Nanobody variants against PhoU

The target is the phosphate-specific transport system accessory protein PhoU from Bacillota.

Target sequence: MVRHAFDVSLENLNLDLVRMASAVEKSIDQSILALKNKDIELAKKVVEEDDIIDDMNAEIEAKCIRLIATQQPLAKDLRLITSILKMITDLERIADQSADISELMLNIREEDYIKPLIDVPKAAEVAREMVKEAIDAYVNKDVELAKKVCKKDEIVDEYYETILMDLKNLMKKNPDNIEQGIILIQVAKYIERISDHATNLAEWVIYIITGKHETLNF

Starting nanobody, numbered sequentially along the chain: QWQLVESGGGLVQAGGSLRLSCTASGFTTPYLMDGWYRQTAGNEREWVAFILRSGEFDYADSVEGRFTISRDNAKNTVYLQMNSLKPEDTAVYYCAALSSDEYILFLKFYWGQGTPVTVSS

This is the structural model for those sequences.
Amino acid sequence: MVRHAFDVSLENLNLDLVRMASAVEKSIDQSILALKNKDIELAKKVVEEDDIIDDMNAEIEAKCIRLIATQQPLAKDLRLITSILKMITDLERIADQSADISELMLNIREEDYIKPLIDVPKAAEVAREMVKEAIDAYVNKDVELAKKVCKKDEIVDEYYETILMDLKNLMKKNPDNIEQGIILIQVAKYIERISDHATNLAEWVIYIITGKHETLNF
Amino acid sequence: QWQLVESGGGLVQAGGSLRLSCTASGFTTPYLMDGWYRQTAGNEREWVAFILRSGEFDYADSVEGRFTISRDNAKNTVYLQMNSLKPEDTAVYYCAALSSDEYILFLKFYWGQGTPVTVSS
């Protein structure tokens, strides 16, 4: 028998998680927009607003622990609350990577990029889509969408390898490209890490629905 | 391995006070919450108070205003100061820790052995 007040608390946790995820998606979009346009003020805003996401993380964590401590939930309810705790960790790390991309952009001294930024924004858009789709799978309890998200990680990995190869070639061609090249490689790496965390989100969704966490503990 | 040892229980008159202590040893991973629970014969264990790693705390309605939870990080000890005790506070009191150390996908409670508290009328 499930208590009404407990069900309301779970519903509020779900809303908080969706709200946090929306803020994280916005952080990804703004970090890439700032990078594309060399928008210094937008990059600073992304960095500053990471504190808001940190606060959301702390609030959801406290609510989860309070429910576990006071209600001692079992089985499916404990699985849900535990998974939310893990998901907010991944969301917070995604937001950290987005803020780090903006910080890296602020360190690029040159007015122009050493190459057009074509694959970097494309990789970031796939990673952002993966975050959105993982949360959509959570809301709709859609295991197949969650599995699709896990497979999309390969697309971001392929972009990362292409970006890495192109930047290495530019650095070999002209040593003046090395400083910015290193920064842009790190941007691409942060995008790849965002997609990795998005696959973790999808795996938690699968765990919530099925009770199985079938993937990789690499 | 976590080991939690409670102390400070005993017999006390209604209106009196007791201070329970819980000392943790053998921890290898961070904990998320320390708590106090109590159990009367034939009933489920009930939550009394918690203190989070962040310092946030809360109490069950039945004890709020009378009980105070605190933590001494230097001694790795959690306290429950119980004032204005009533006969209905009679129970075995357990300290608990909630850890994220248990593998993969579960949080785990670690429990002490319990310390009896009897409040006579």

All structures and binding effects here are model predictions, and experiments might show something different.

The first mutant is F106L in CDR3, where Phe106 only grazes target Thr82 and Tyr207. It ranks about level with the starting design, which remains the current lead. Leu106 finds no stable contact, so neither side chain seems to contribute much in this setting.

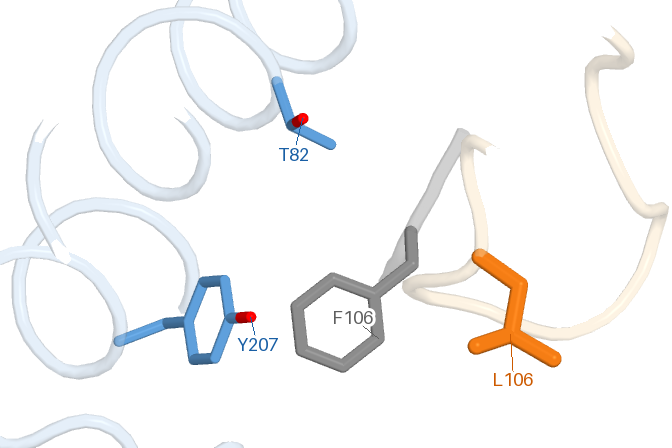
F106L near target Thr82 and Tyr207, with the old side chain gray, the new one orange and target residues blue. Only one of the repeated predictions is pictured each time, with dashes for its possible hydrogen bonds; a bond that most other predictions lack is treated as absent in the text.

F50W changes a CDR2 ring that rests against target Arg66 and Ala69. The calculation strongly disfavors it. The mutant cannot be placed reliably on PhoU, so its contacts are unknown, though the larger indole may simply not fit.

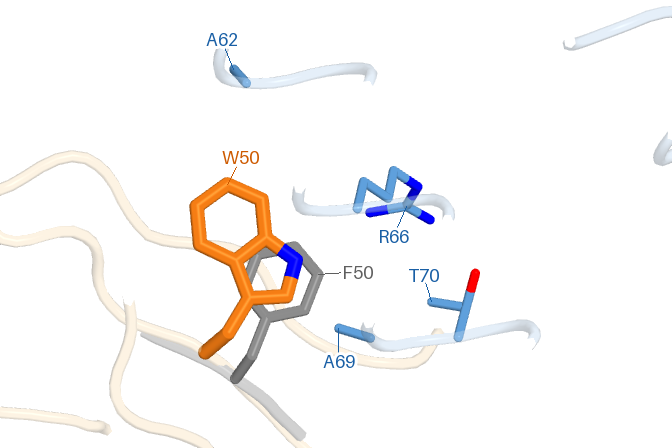
F50W with target Ala62, Arg66, Ala69 and Thr70.

In CDR1, L32Y replaces a leucine that just brushes target Ile65. This mutant ranks better and becomes the current lead. Tyr32 packs against Ile65, probably because its long, flat side chain reaches a nonpolar surface that leucine hardly covers.

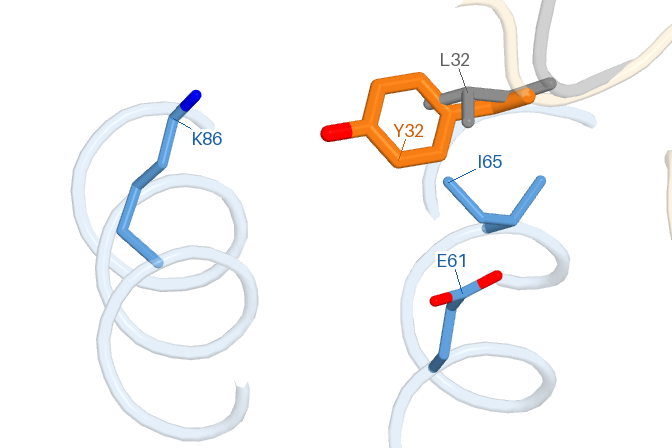
L32Y with target Glu61, Ile65 and Lys86.

S100F alters a CDR3 serine in marginal contact with target Lys86. It is favored by the calculation and carried forward. Phe100 lies against target Thr82, Lys86 and Trp204. Binder Leu105 and Leu107 gain backbone hydrogen bonds to target Tyr207 and Thr82, respectively, although binder Phe106 loses its packing on Tyr207. The ring likely fills space that serine left empty and helps seat the loop.

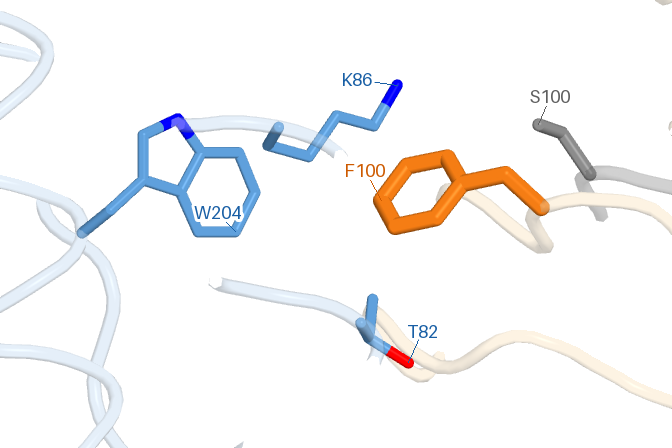
S100F with target Thr82, Lys86 and Trp204.

L105N replaces the CDR3 leucine that now has a backbone hydrogen bond to target Tyr207 and packs against both Tyr207 and His213. The ranking hardly moves, and leucine stays. Asn105 only skims His213, and the backbone bonds to target Tyr207 and Thr82 disappear. Binder Phe106 regains contact with Tyr207, which may partly compensate.

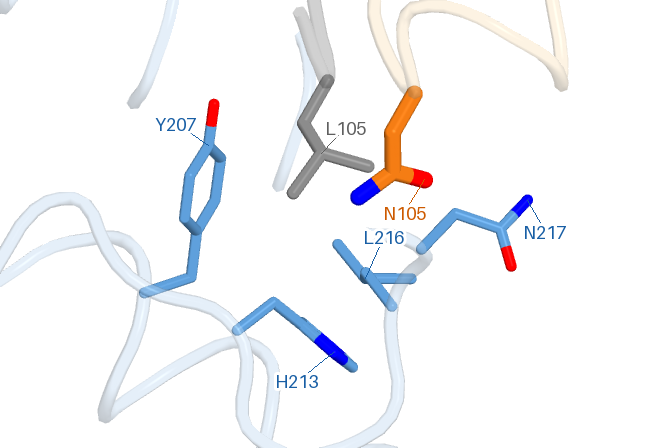
L105N with target Tyr207, His213, Leu216 and Asn217.

F50Q puts a polar amide in place of the ring over target Arg66 and Ala69. It ranks worse than the current lead. Gln50 scarcely reaches either residue, and contacts elsewhere loosen, including that of binder Phe100 with target Trp204. Taken with the tryptophan result, this suggests a site suited to a nonpolar group about the size of phenylalanine.

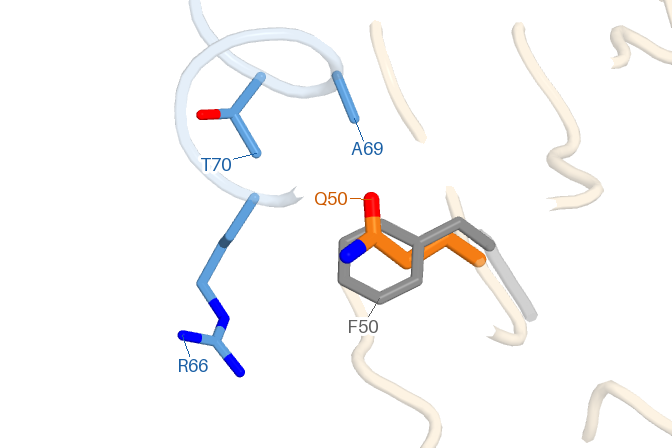
F50Q with target Arg66, Ala69 and Thr70.

Asp58 in CDR2 lies against target Arg66 and forms a salt bridge with it. The mutation D58W is disfavored by the calculation. Trp58 still touches the arginine but cannot pair with its charge. From this mutant alone, either the lost charge or the added bulk could be responsible.

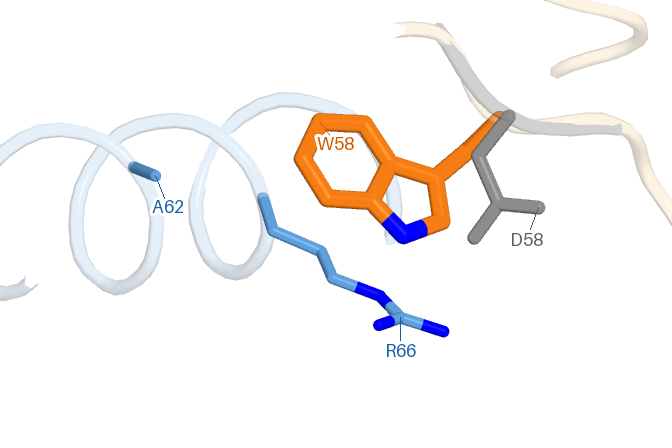
D58W with target Ala62 and Arg66.

F57I changes the neighboring CDR2 residue, which has no lasting contact with PhoU. The mutant ranks better and takes over as the current lead. Ile57 makes no steady contact either, and binder Leu107 loses its packing against target Thr82, so the contacts do not explain the gain. An effect of the branched side chain on CDR2's shape is one possibility.

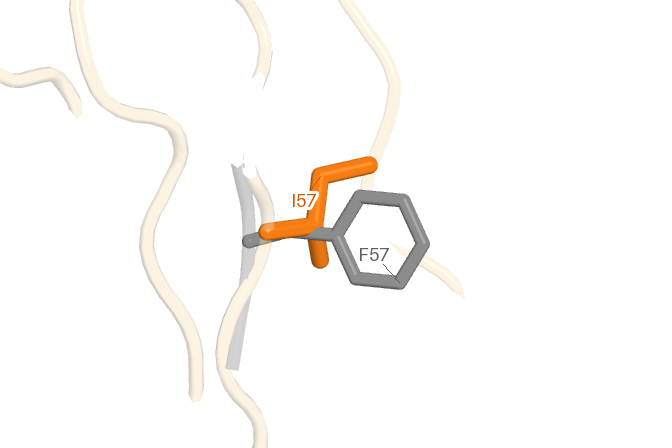
F57I, with no target residue near enough to draw.

Y32V shortens the CDR1 tyrosine, which in the current lead spans target Glu61, Ile65 and Leu85. It ranks far worse. Val32 retains only Ile65, while binder Leu98 loses that same isoleucine and binder Phe100 loses target Trp204. Since both leucine and valine trail tyrosine, its reach probably matters, both for covering the target helices and for supporting CDR3.

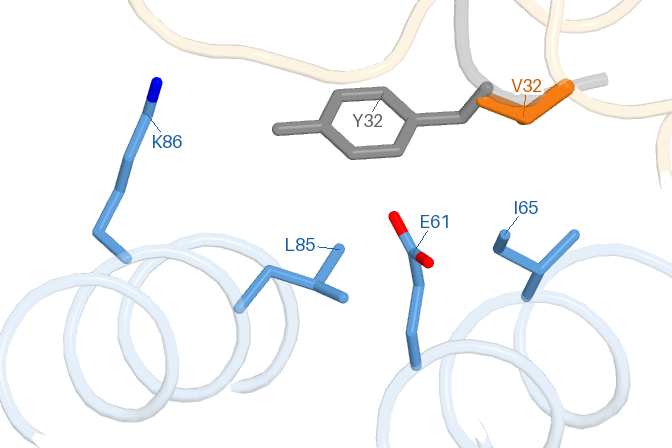
Y32V with target Glu61, Ile65, Leu85 and Lys86.

L105M returns to the CDR3 leucine, here touching target Tyr207, His213 and Leu216, with its backbone bond to Tyr207 intact. The calculation shows no clear preference, so the current lead stands. Met105 rests on target Trp204 and Tyr207 and lacks the hydrogen bond. With asparagine also tolerated, this position appears to accept quite different contacts.

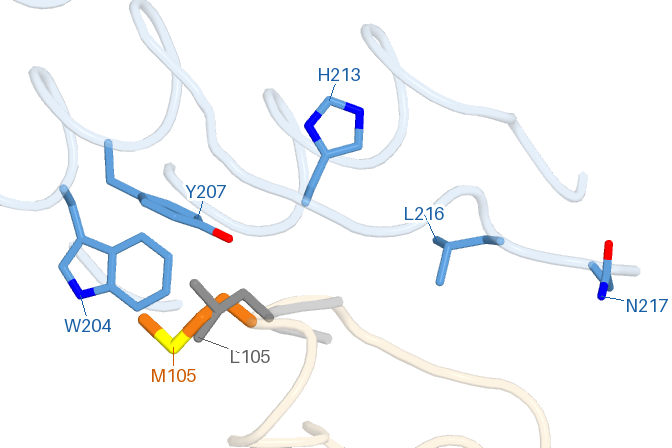
L105M with target Trp204, Tyr207, His213, Leu216 and Asn217.

L52I moves the branch point of a CDR2 side chain that sits against target Ala62, Ile65 and Arg66. The result is a near tie, and the mutation is not kept. Ile52 holds Ala62 and Ile65 but lets go of Arg66. Similar size and hydrophobicity presumably make the isomers interchangeable here.

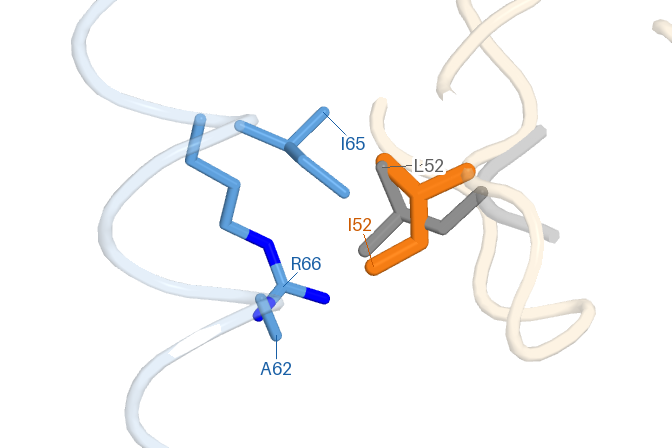
L52I with target Ala62, Ile65 and Arg66.

F106L is now made in the current lead, where binder Phe106 packs against target Leu78 and Arg79. The calculation favors it, and it is carried forward. Leu106 touches the same residues, so the contacts offer no direct explanation. The mutation was neutral in the starting design, and the intervening changes may have shifted this position onto a patch that leucine fits more comfortably.

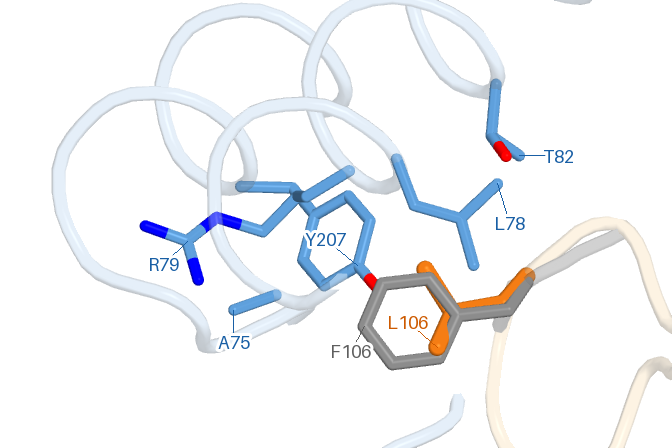
F106L with target Ala75, Leu78, Arg79, Thr82 and Tyr207.

D34R reverses the charge of a CDR1 residue that has no regular partner on PhoU. It ranks about the same and is set aside. Arg34 also finds no partner, which may be why its charge matters so little.

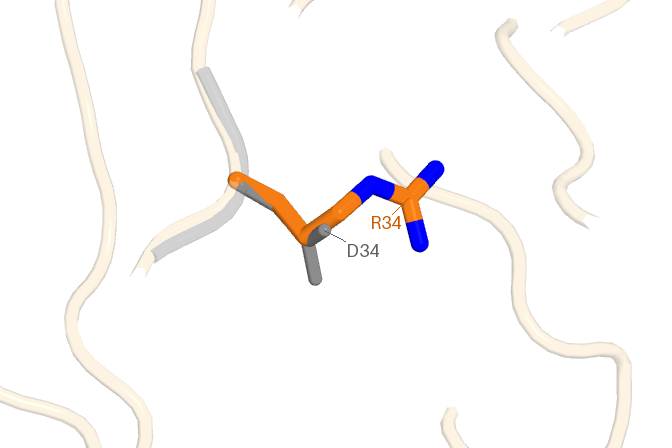
D34R, with no target residue close enough to show.

D58G removes the CDR2 side chain that packs against and pairs with target Arg66. It is neither favored nor disfavored, and aspartate stays. Gly58 has no stable contact, while binder Leu107 and Phe109 gain packing on target Thr82 and Ala69, respectively. The salt bridge therefore looks dispensable, making bulk the likelier problem with tryptophan.

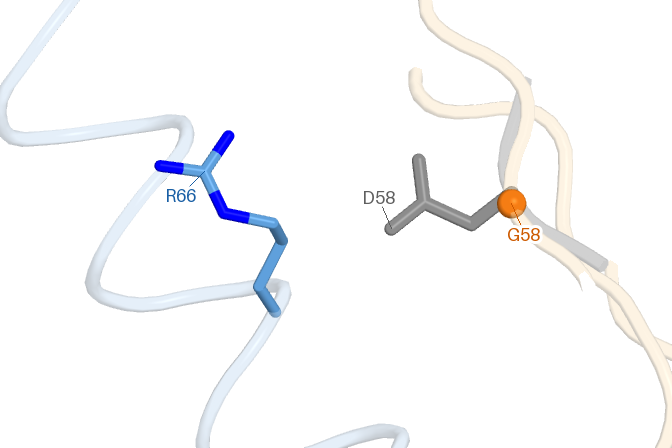
D58G with target Arg66.

Y103E substitutes an acid for a CDR3 tyrosine that makes no persistent target contact. The ranking is essentially unchanged, and the current lead is retained. Glu103 does not engage PhoU either, suggesting that this position lies outside the interface.

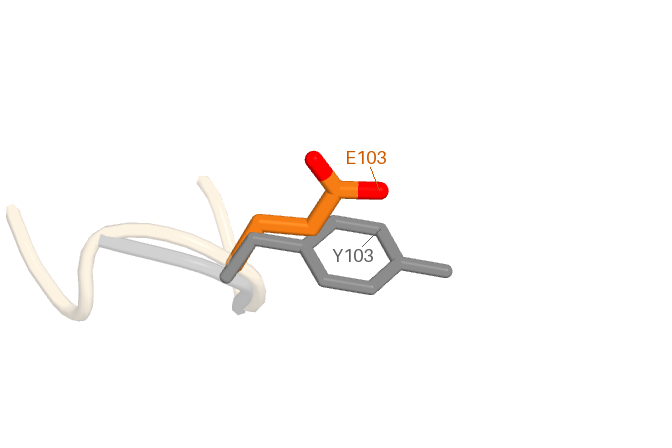
Y103E, with no target residue in drawing range.

D58E lengthens the CDR2 acid that pairs with target Arg66. This mutant ranks alongside the current lead and does not replace it. Glu58 preserves both the packing and the salt bridge, so there seems to be room for a slightly longer, flexible side chain.

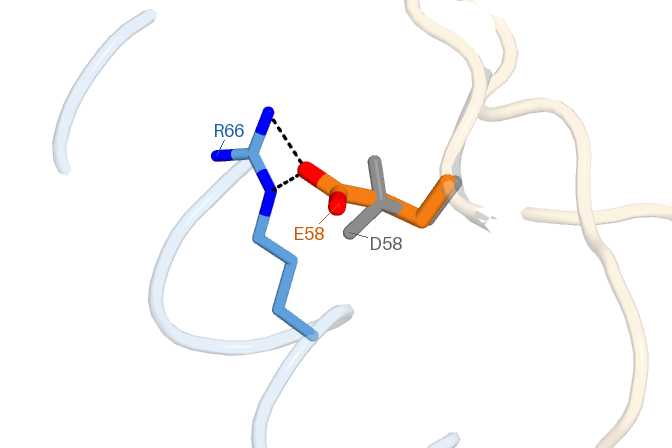
D58E with target Arg66.

The best design overall is L32Y+F57I+S100F+F106L. It ranks far better than the starting design, and its interface is predicted with confidence.

Final sequence: QWQLVESGGGLVQAGGSLRLSCTASGFTTPYYMDGWYRQTAGNEREWVAFILRSGEIDYADSVEGRFTISRDNAKNTVYLQMNSLKPEDTAVYYCAALSFDEYILLLKFYWGQGTPVTVSS

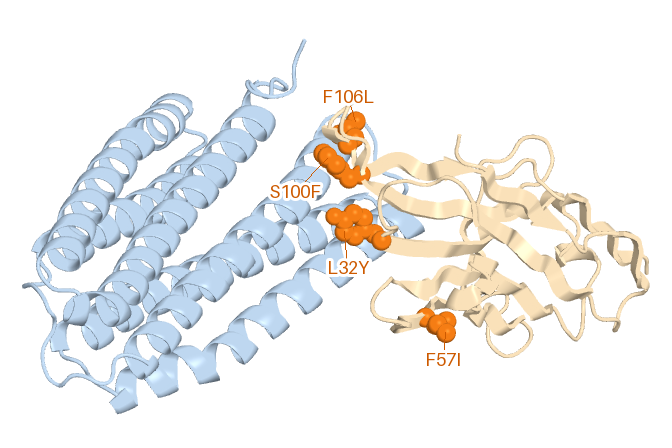
The final complex, with PhoU pale blue, the nanobody pale orange and side chains that differ from the start as orange spheres.

The predictions favor a binder that covers PhoU's helices with aromatic side chains of suitable size. Binder Tyr32 spans target Glu61, Ile65 and Leu85; binder Phe50 covers target Arg66, Ala69 and Thr70; and binder Phe100 meets target Thr82, Lys86 and Trp204. With those in place, the calculation prefers aliphatic residues to phenylalanine at binder position 106, against target Leu78 and Arg79, and at position 57, which has no steady contact.

In the modelled complex, binder Leu98, Leu107 and Phe109 also cluster on target Ile68, and binder Arg53 and Glu56 form salt bridges with target Glu61 and Arg66, respectively, though no mutant tests their importance. Binder positions 34, 52, 103 and 105 tolerate the substitutions tried, and position 58 accepts either acid or glycine. For predicted binding, the changes to avoid are trading the ring for a smaller side chain at 32 or 100, making 50 larger or polar, and placing a bulky tryptophan at 58.